A phenylalanine is the only aromatic residue in a mostly helical site on the target, a DUF86 domain-containing protein from Parabacteroides. Near it lie an alanine and several isoleucines, forming a hydrophobic surface bordered by polar and charged side chains.

The target sequence is: MFDKNRIIDRCEQVVESIDLILHWSEAINTPEEFLLSPDSVLVFDGCVMRLQIIGESIKKIDDQTNGELLLSFPDVPWRKIIGLRNIISHEYSSIDEAIIFAIIKQSLLPWKSNVLRIITSLQ

The starting design is a 79-residue minibinder: DDEEDKMFDYIIKAAERLFDKLKEAKKSGSDDEDPEIFADLAELLFEIAEKVEVSGDVAESLEKRFEKLKEAYEEYIAQ

Predicted starting complex, target first:
Amino acid sequence: MFDKNRIIDRCEQVVESIDLILHWSEAINTPEEFLLSPDSVLVFDGCVMRLQIIGESIKKIDDQTNGELLLSFPDVPWRKIIGLRNIISHEYSSIDEAIIFAIIKQSLLPWKSNVLRIITSLQ
Amino acid sequence: DDEEDKMFDYIIKAAERLFDKLKEAKKSGSDDEDPEIFADLAELLFEIAEKVEVSGDVAESLEKRFEKLKEAYEEYIAQ
Repeated sequence: MFDKNRIIDRCEQVVESIDLILHWSEAINTPEEFLLSPDSVLVFDGCVMRLQIIGESIKKIDDQTNGELLLSFPDVPWRKIIGLRNIISHEYSSIDEAIIFAIIKQSLLPWKSNVLRIITSLQ
Repeated sequence: DDEEDKMFDYIIKAAERLFDKLKEAKKSGSDDEDPEIFADLAELLFEIAEKVEVSGDVAESLEKRFEKLKEAYEEYIAQ
């Protein structure tokens, strides 16, 4: 049995990080735009940092629910999201702008929707 | 539309680069590069690509390229 309020707090932190990434990147319309200026490179680095934070938070949610909660939400590749923190920490040179762009534009809203469903399920 | 075709093309190219890195890491056998990390990231991109709805002028060509890439990857992993 896990502490529902602690899990809800972590889920809210995931949603906050997704919203920050979406806000910072809203003007980026091609992967190459991340590289055009020092300011856009800073946006790229902030987005990558927040993806790492998301992976860490999902890992803690999974650990604190004994690997059982996230199984109820199979549309999100939770294990791969957790893996992003390891990739970012150890293989950063393999993460280019196209990868980050694809995650931002195609995956973050579905991830947010499912995390919101988790929160609702615990209330 | 053409923007979704461009997104699909970006994803395919990124996955191809990760597959190349996976093959290099396995060939080298070095502890410096864990092949599973490249495999996990490539597979994430495959999942993303499968959800992109392509319908623009080059969609059929891009879909064939993606399926060939997936097939080559799956054959590689199975050995």

All structures and binding effects described here are computed predictions, and none comes from experiment. The binder meets the target with its first two helices. Each mutant is a changed binder, made from the running best and compared with it.

The first mutant is M7->F, in helix 1, where methionine rests against target F101, A102, K105 and Q106. Predicted affinity is much lower. The ring reaches the same residues, but binder Y10 shifts from target F101 to E32, and binder K51 and V52 lose their contacts. The added bulk may be hard to fit among these neighbours.

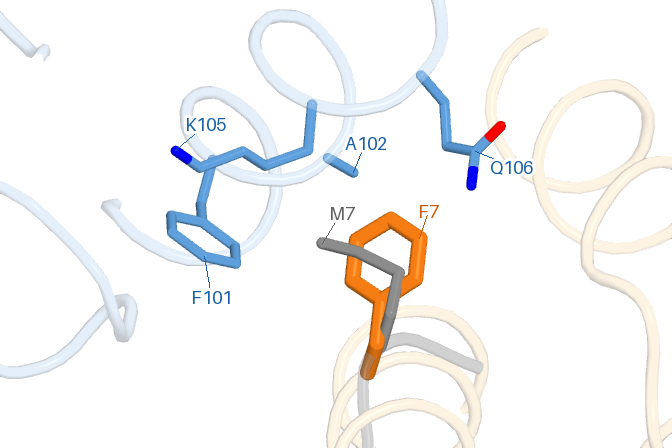
M7->F is shown with the old side chain in gray, the new one in orange, and target F101, A102, K105 and Q106 in blue. Dashes in these pictures mark polar contacts in a single prediction; the text follows the consensus of the predictions, so the two can differ.

L44->N replaces a helix 2 leucine that lies against target K80 and I103. The modelled interaction gets much weaker, and the binder can no longer be placed reliably. A polar amide is probably a poor partner for isoleucine and the hydrocarbon stem of lysine.

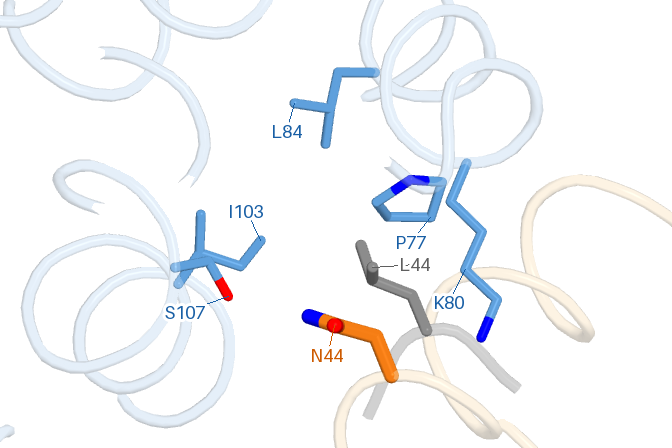
L44->N is shown with target P77, K80, L84, I103 and S107.

Y10->D + I37->D alters both helices. The tyrosine touches target P31 and F101, and the isoleucine touches target I87 and E91. The predicted effect is positive, and this mutant becomes the running best. Binder D37 hydrogen-bonds to target N86 while staying against I87, and binder K6 gains a salt bridge to target E32. These polar pairings may outweigh the repulsion between binder D10 and the same E32, although neither change can be credited alone.

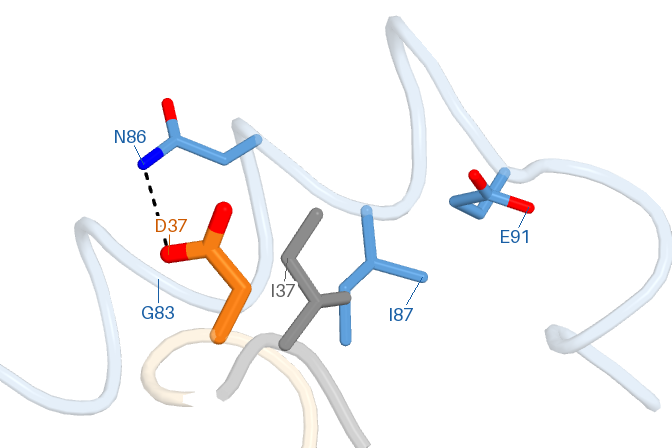
I37->D is shown with target G83, N86, I87 and E91.

In K21->R, the original lysine only grazes target S94. Predicted affinity is essentially unchanged, so the lysine stays. Arginine forms a salt bridge with target E91 and a hydrogen bond with S94, but such bonds may barely repay the cost of displacing water and ordering a long side chain.

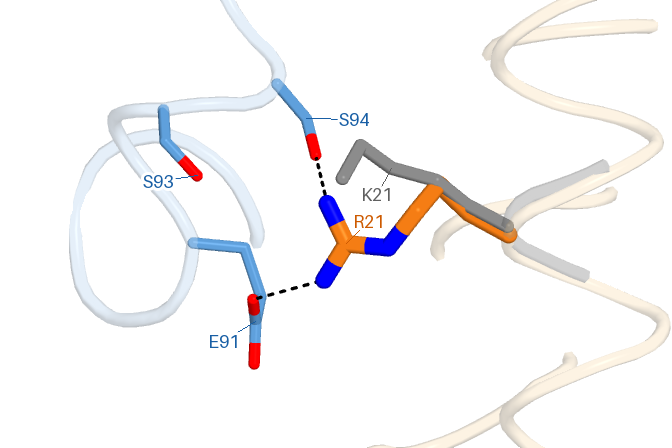
K21->R is shown with target E91, S93 and S94.

M7->F is now made in the design carrying D10 and D37, where the methionine touches target F101, K105 and Q106. The modelled interaction gets stronger, and F7 joins the running best. The ring keeps those partners and adds target A102, while binder L18 regains target I99. Plausibly, the loss of the bulky tyrosine one helical turn away leaves room for it. The same change can thus have opposite effects in different backgrounds.

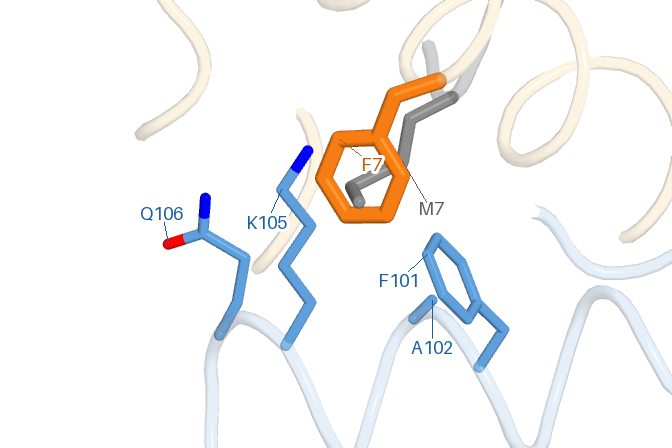
M7->F is shown with target F101, A102, K105 and Q106.

L45->W enlarges a helix 2 residue in light contact with target I99 and A102. This is computed to be strongly unfavorable. No dependable binding geometry emerges, which suggests that the space around the leucine is too small for an indole ring.

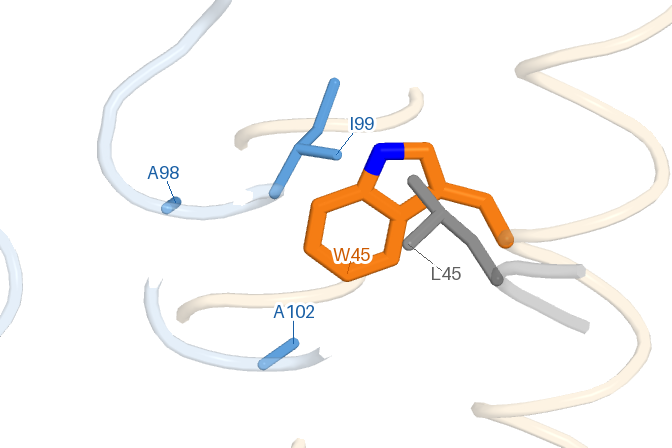
L45->W is shown with target A98, I99 and A102.

E4->A + Y73->V replaces a glutamate that forms a salt bridge with target K105 and a helix 3 tyrosine that has no lasting target contact. Predicted affinity is lower. Neither new residue holds on to the target. The lost salt bridge is a likely cause, but an effect of V73 on the binder's own fold cannot be excluded.

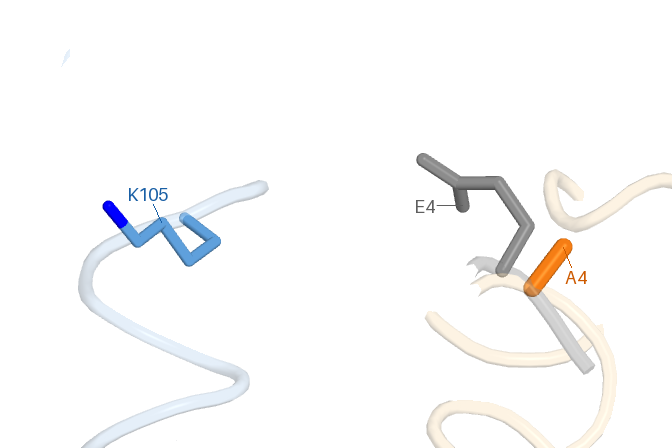
E4->A is shown with target K105.

The next mutant is A14->L + L18->Q + E43->D + L45->F. Binder A14 brushes target A98 and I99, binder L18 rests on target I99, binder E43 pairs with target K80, and binder L45 brushes target I99 and A102. The predicted effect is strongly negative, and the binder's position becomes uncertain. Three of the changes surround target I99, so crowding and lost hydrophobic contact there are reasonable suspects.

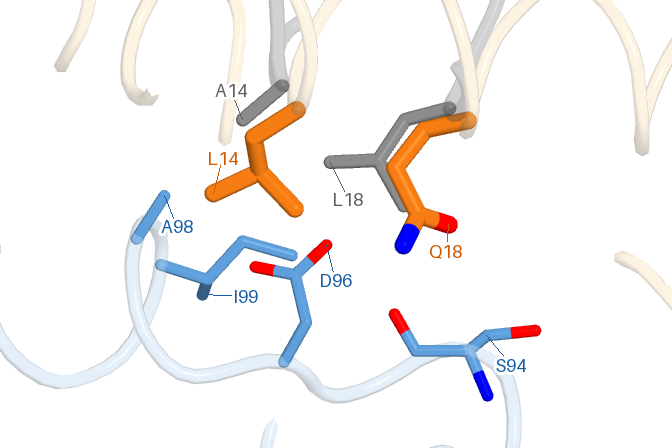
A14->L and L18->Q are laid onto the earlier design's pose beside target S94, D96, A98 and I99.

F7->A + A14->L + K21->Y + L41->N replaces the ring that covers target F101, A102, K105 and Q106, and the leucine seated on target L84, I87 and I99. The alanine lightly touches target A98 and I99, and the lysine target S94. The modelled interaction gets far weaker, with no trustworthy arrangement of the complex. Stripping hydrophobic contacts from both helices could explain this, though the four effects cannot be separated.

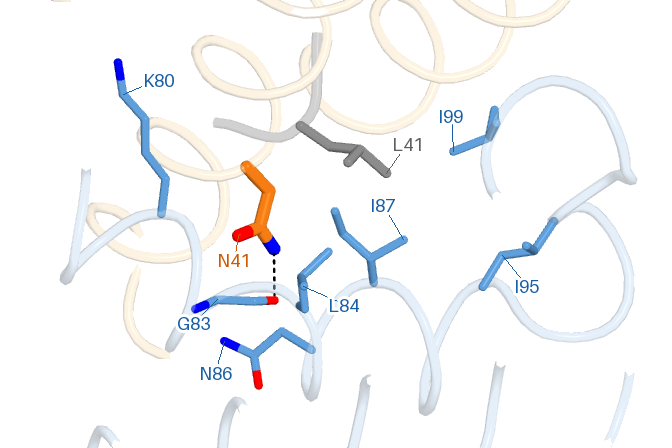
L41->N is shown among target residues including L84, I87, I95 and I99.

In F38->W + L44->M, the phenylalanine starts against target I87 and E91, and the leucine against target I103. The predicted effect is neutral, and neither change is kept. Both new residues retain those contacts, with tryptophan adding target S94 and methionine adding target K80. These positions appear to accept other hydrophobic side chains without profiting from their extra reach.

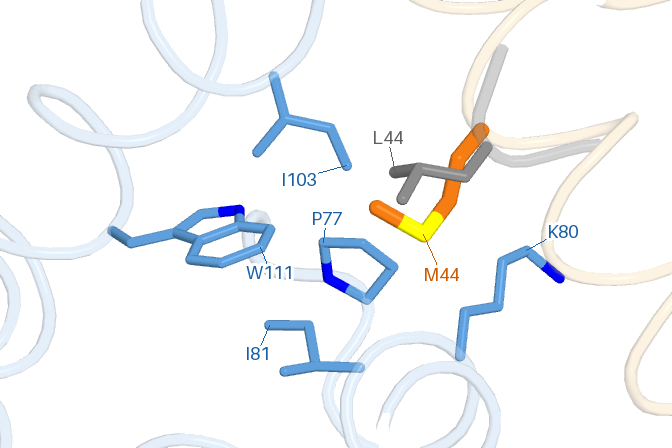
L44->M is shown with target P77, K80, I81, I103 and W111.

E4->A + K21->R + D40->N + L41->Y involves the glutamate paired with target K105 and the lysine near target S94. The aspartate forms a salt bridge with target R79 and touches K80, while the leucine sits on target L84, I87 and I99. Predicted affinity is far lower, and the model finds no convincing placement. Since K21->R alone is neutral, the likelier causes are an oversized tyrosine and the removal of two paired negative charges.

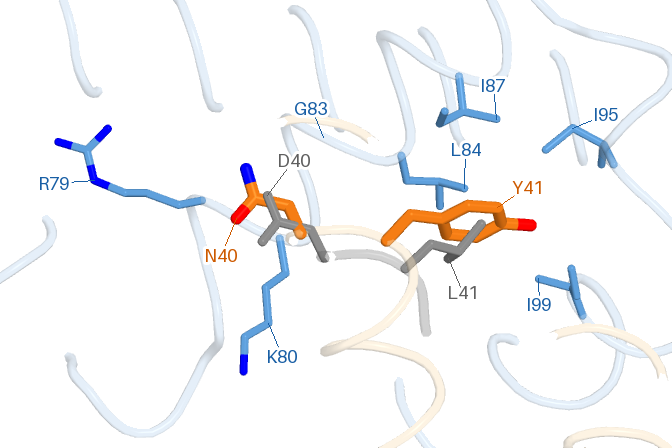
L41->Y and D40->N are shown with target residues including R79, K80, L84, I87 and I99.

F7->L + I48->V changes two residues that share target A102 and Q106. The phenylalanine also touches target F101 and K105, and the isoleucine target I103. The pair is computed to be highly unfavorable. Binder L7 no longer reaches target K105 or Q106, and binder V48 and L44 both lose target I103. Hydrophobic character alone seems insufficient when the side chains are too small to span this surface.

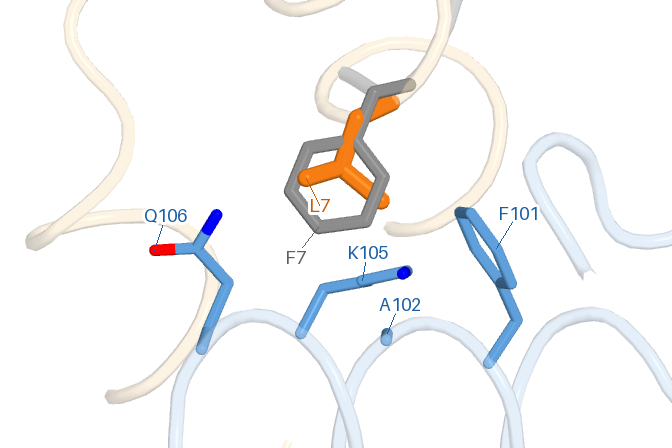
F7->L is shown with target F101, A102, K105 and Q106.

In D34->K + P35->I + L45->M + V54->I, the leucine lightly touches target I99 and A102, and the other three residues have no persistent target contact. Predicted affinity is higher, and all four changes enter the running best. Binder K34 forms a salt bridge with target E91, and binder M45 settles against target I99 and I103. Binder E33 leaves the like charge of target E91 and hydrogen-bonds to N86. Neither new isoleucine engages the target, so better charge matching and fuller packing are the most visible candidate reasons.

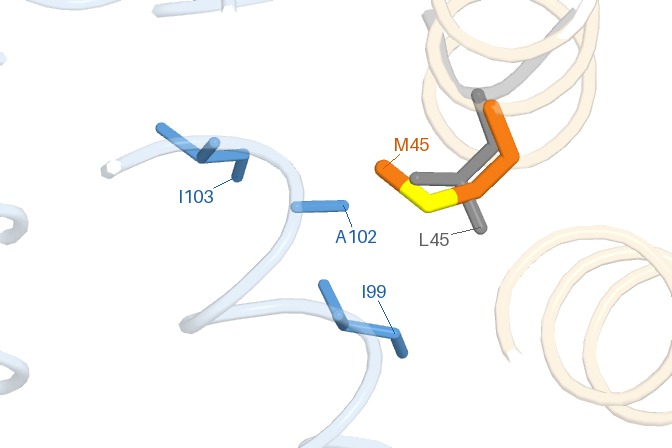
L45->M is shown with target I99, A102 and I103.

I11->T + K21->R replaces an isoleucine lying on target A102 and the lysine that skims target S94. The modelled interaction stays about as strong, and the running best is retained. Threonine makes only faint contact with target A102, while arginine leans on target S94 and hydrogen-bonds to it. Either both effects are small or they offset each other.

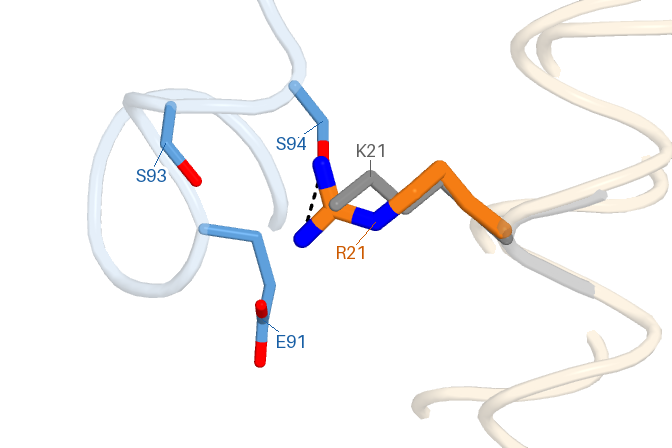
K21->R is shown with target E91, S93 and S94.

M45->L restores the original residue where methionine touches target I99 and I103. Predicted affinity hardly moves, and M45 stays. Leucine again makes only glancing contact with target I99 and A102. This reversal suggests that the earlier four-change gain owes little to methionine. Binder K34 is the more plausible source, although it is never separated from I35 and I54.

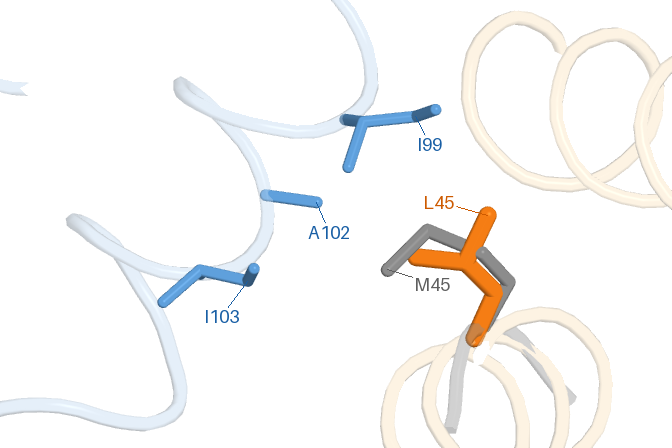
M45->L is shown with target I99, A102 and I103.

F7->S + F38->D replaces one ring on target F101, A102, K105 and Q106, and another on target I87, E91 and S94. The predicted effect is large and negative. Serine hydrogen-bonds to the backbone of target N29 but keeps only F101 of the former partners, and binder D38 sits close to the negative target E91. Lost packing and charge repulsion probably both contribute.

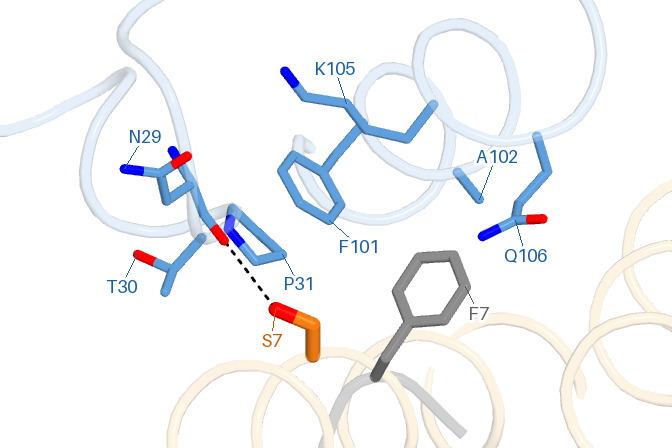
F7->S is shown with target residues including N29, F101, A102, K105 and Q106.

The best design overall carries M7->F + Y10->D + D34->K + P35->I + I37->D + L45->M + V54->I. Its predicted affinity is much higher than that of the start, and its interface is modelled with confidence.

Its sequence is: DDEEDKFFDDIIKAAERLFDKLKEAKKSGSDDEKIEDFADLAELMFEIAEKVEISGDVAESLEKRFEKLKEAYEEYIAQ

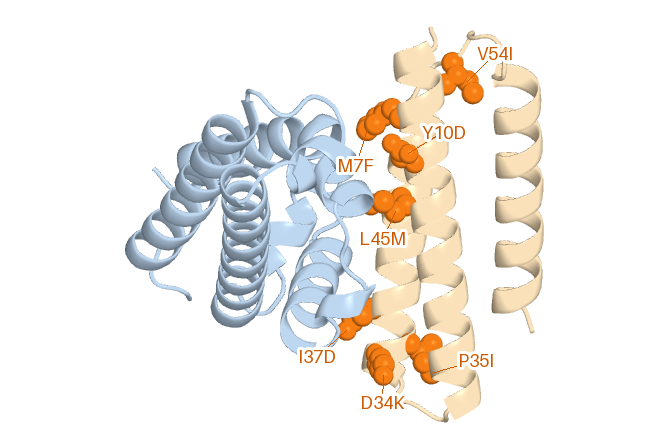
The final complex is shown with the target in pale blue, the binder in pale orange, and the side chains that differ from the start as orange spheres.

For this target, the predictions favor a hydrophobic centre built from well-fitted side chains. Binder L18, L41, L44 and I48 together cover target L84, I87, I99, A102 and I103, with either leucine or methionine at binder position 45. Phenylalanine at binder position 7 suits the surface from target F101 to Q106, but only in the background with D10 and D37. An aromatic residue at binder position 38 fits beside target I87.

Around that centre, the favored design matches the target's polar groups. Binder E4, E36, D40 and E47 supply negative charges for target K105, R79 and K80, while binder K6, R17 and K34 meet target E32, D96 and E91, respectively. Binder D37 hydrogen-bonds to target N86, whereas extra polar contacts from binder position 21 bring no predicted gain. The clearest things to avoid in the binder are a small polar residue at 44 and tryptophan at 45. Mutants with several changes also argue against shrinking positions 7 and 48, placing a polar or bulky residue at 41, and setting an acid at 38 next to target E91.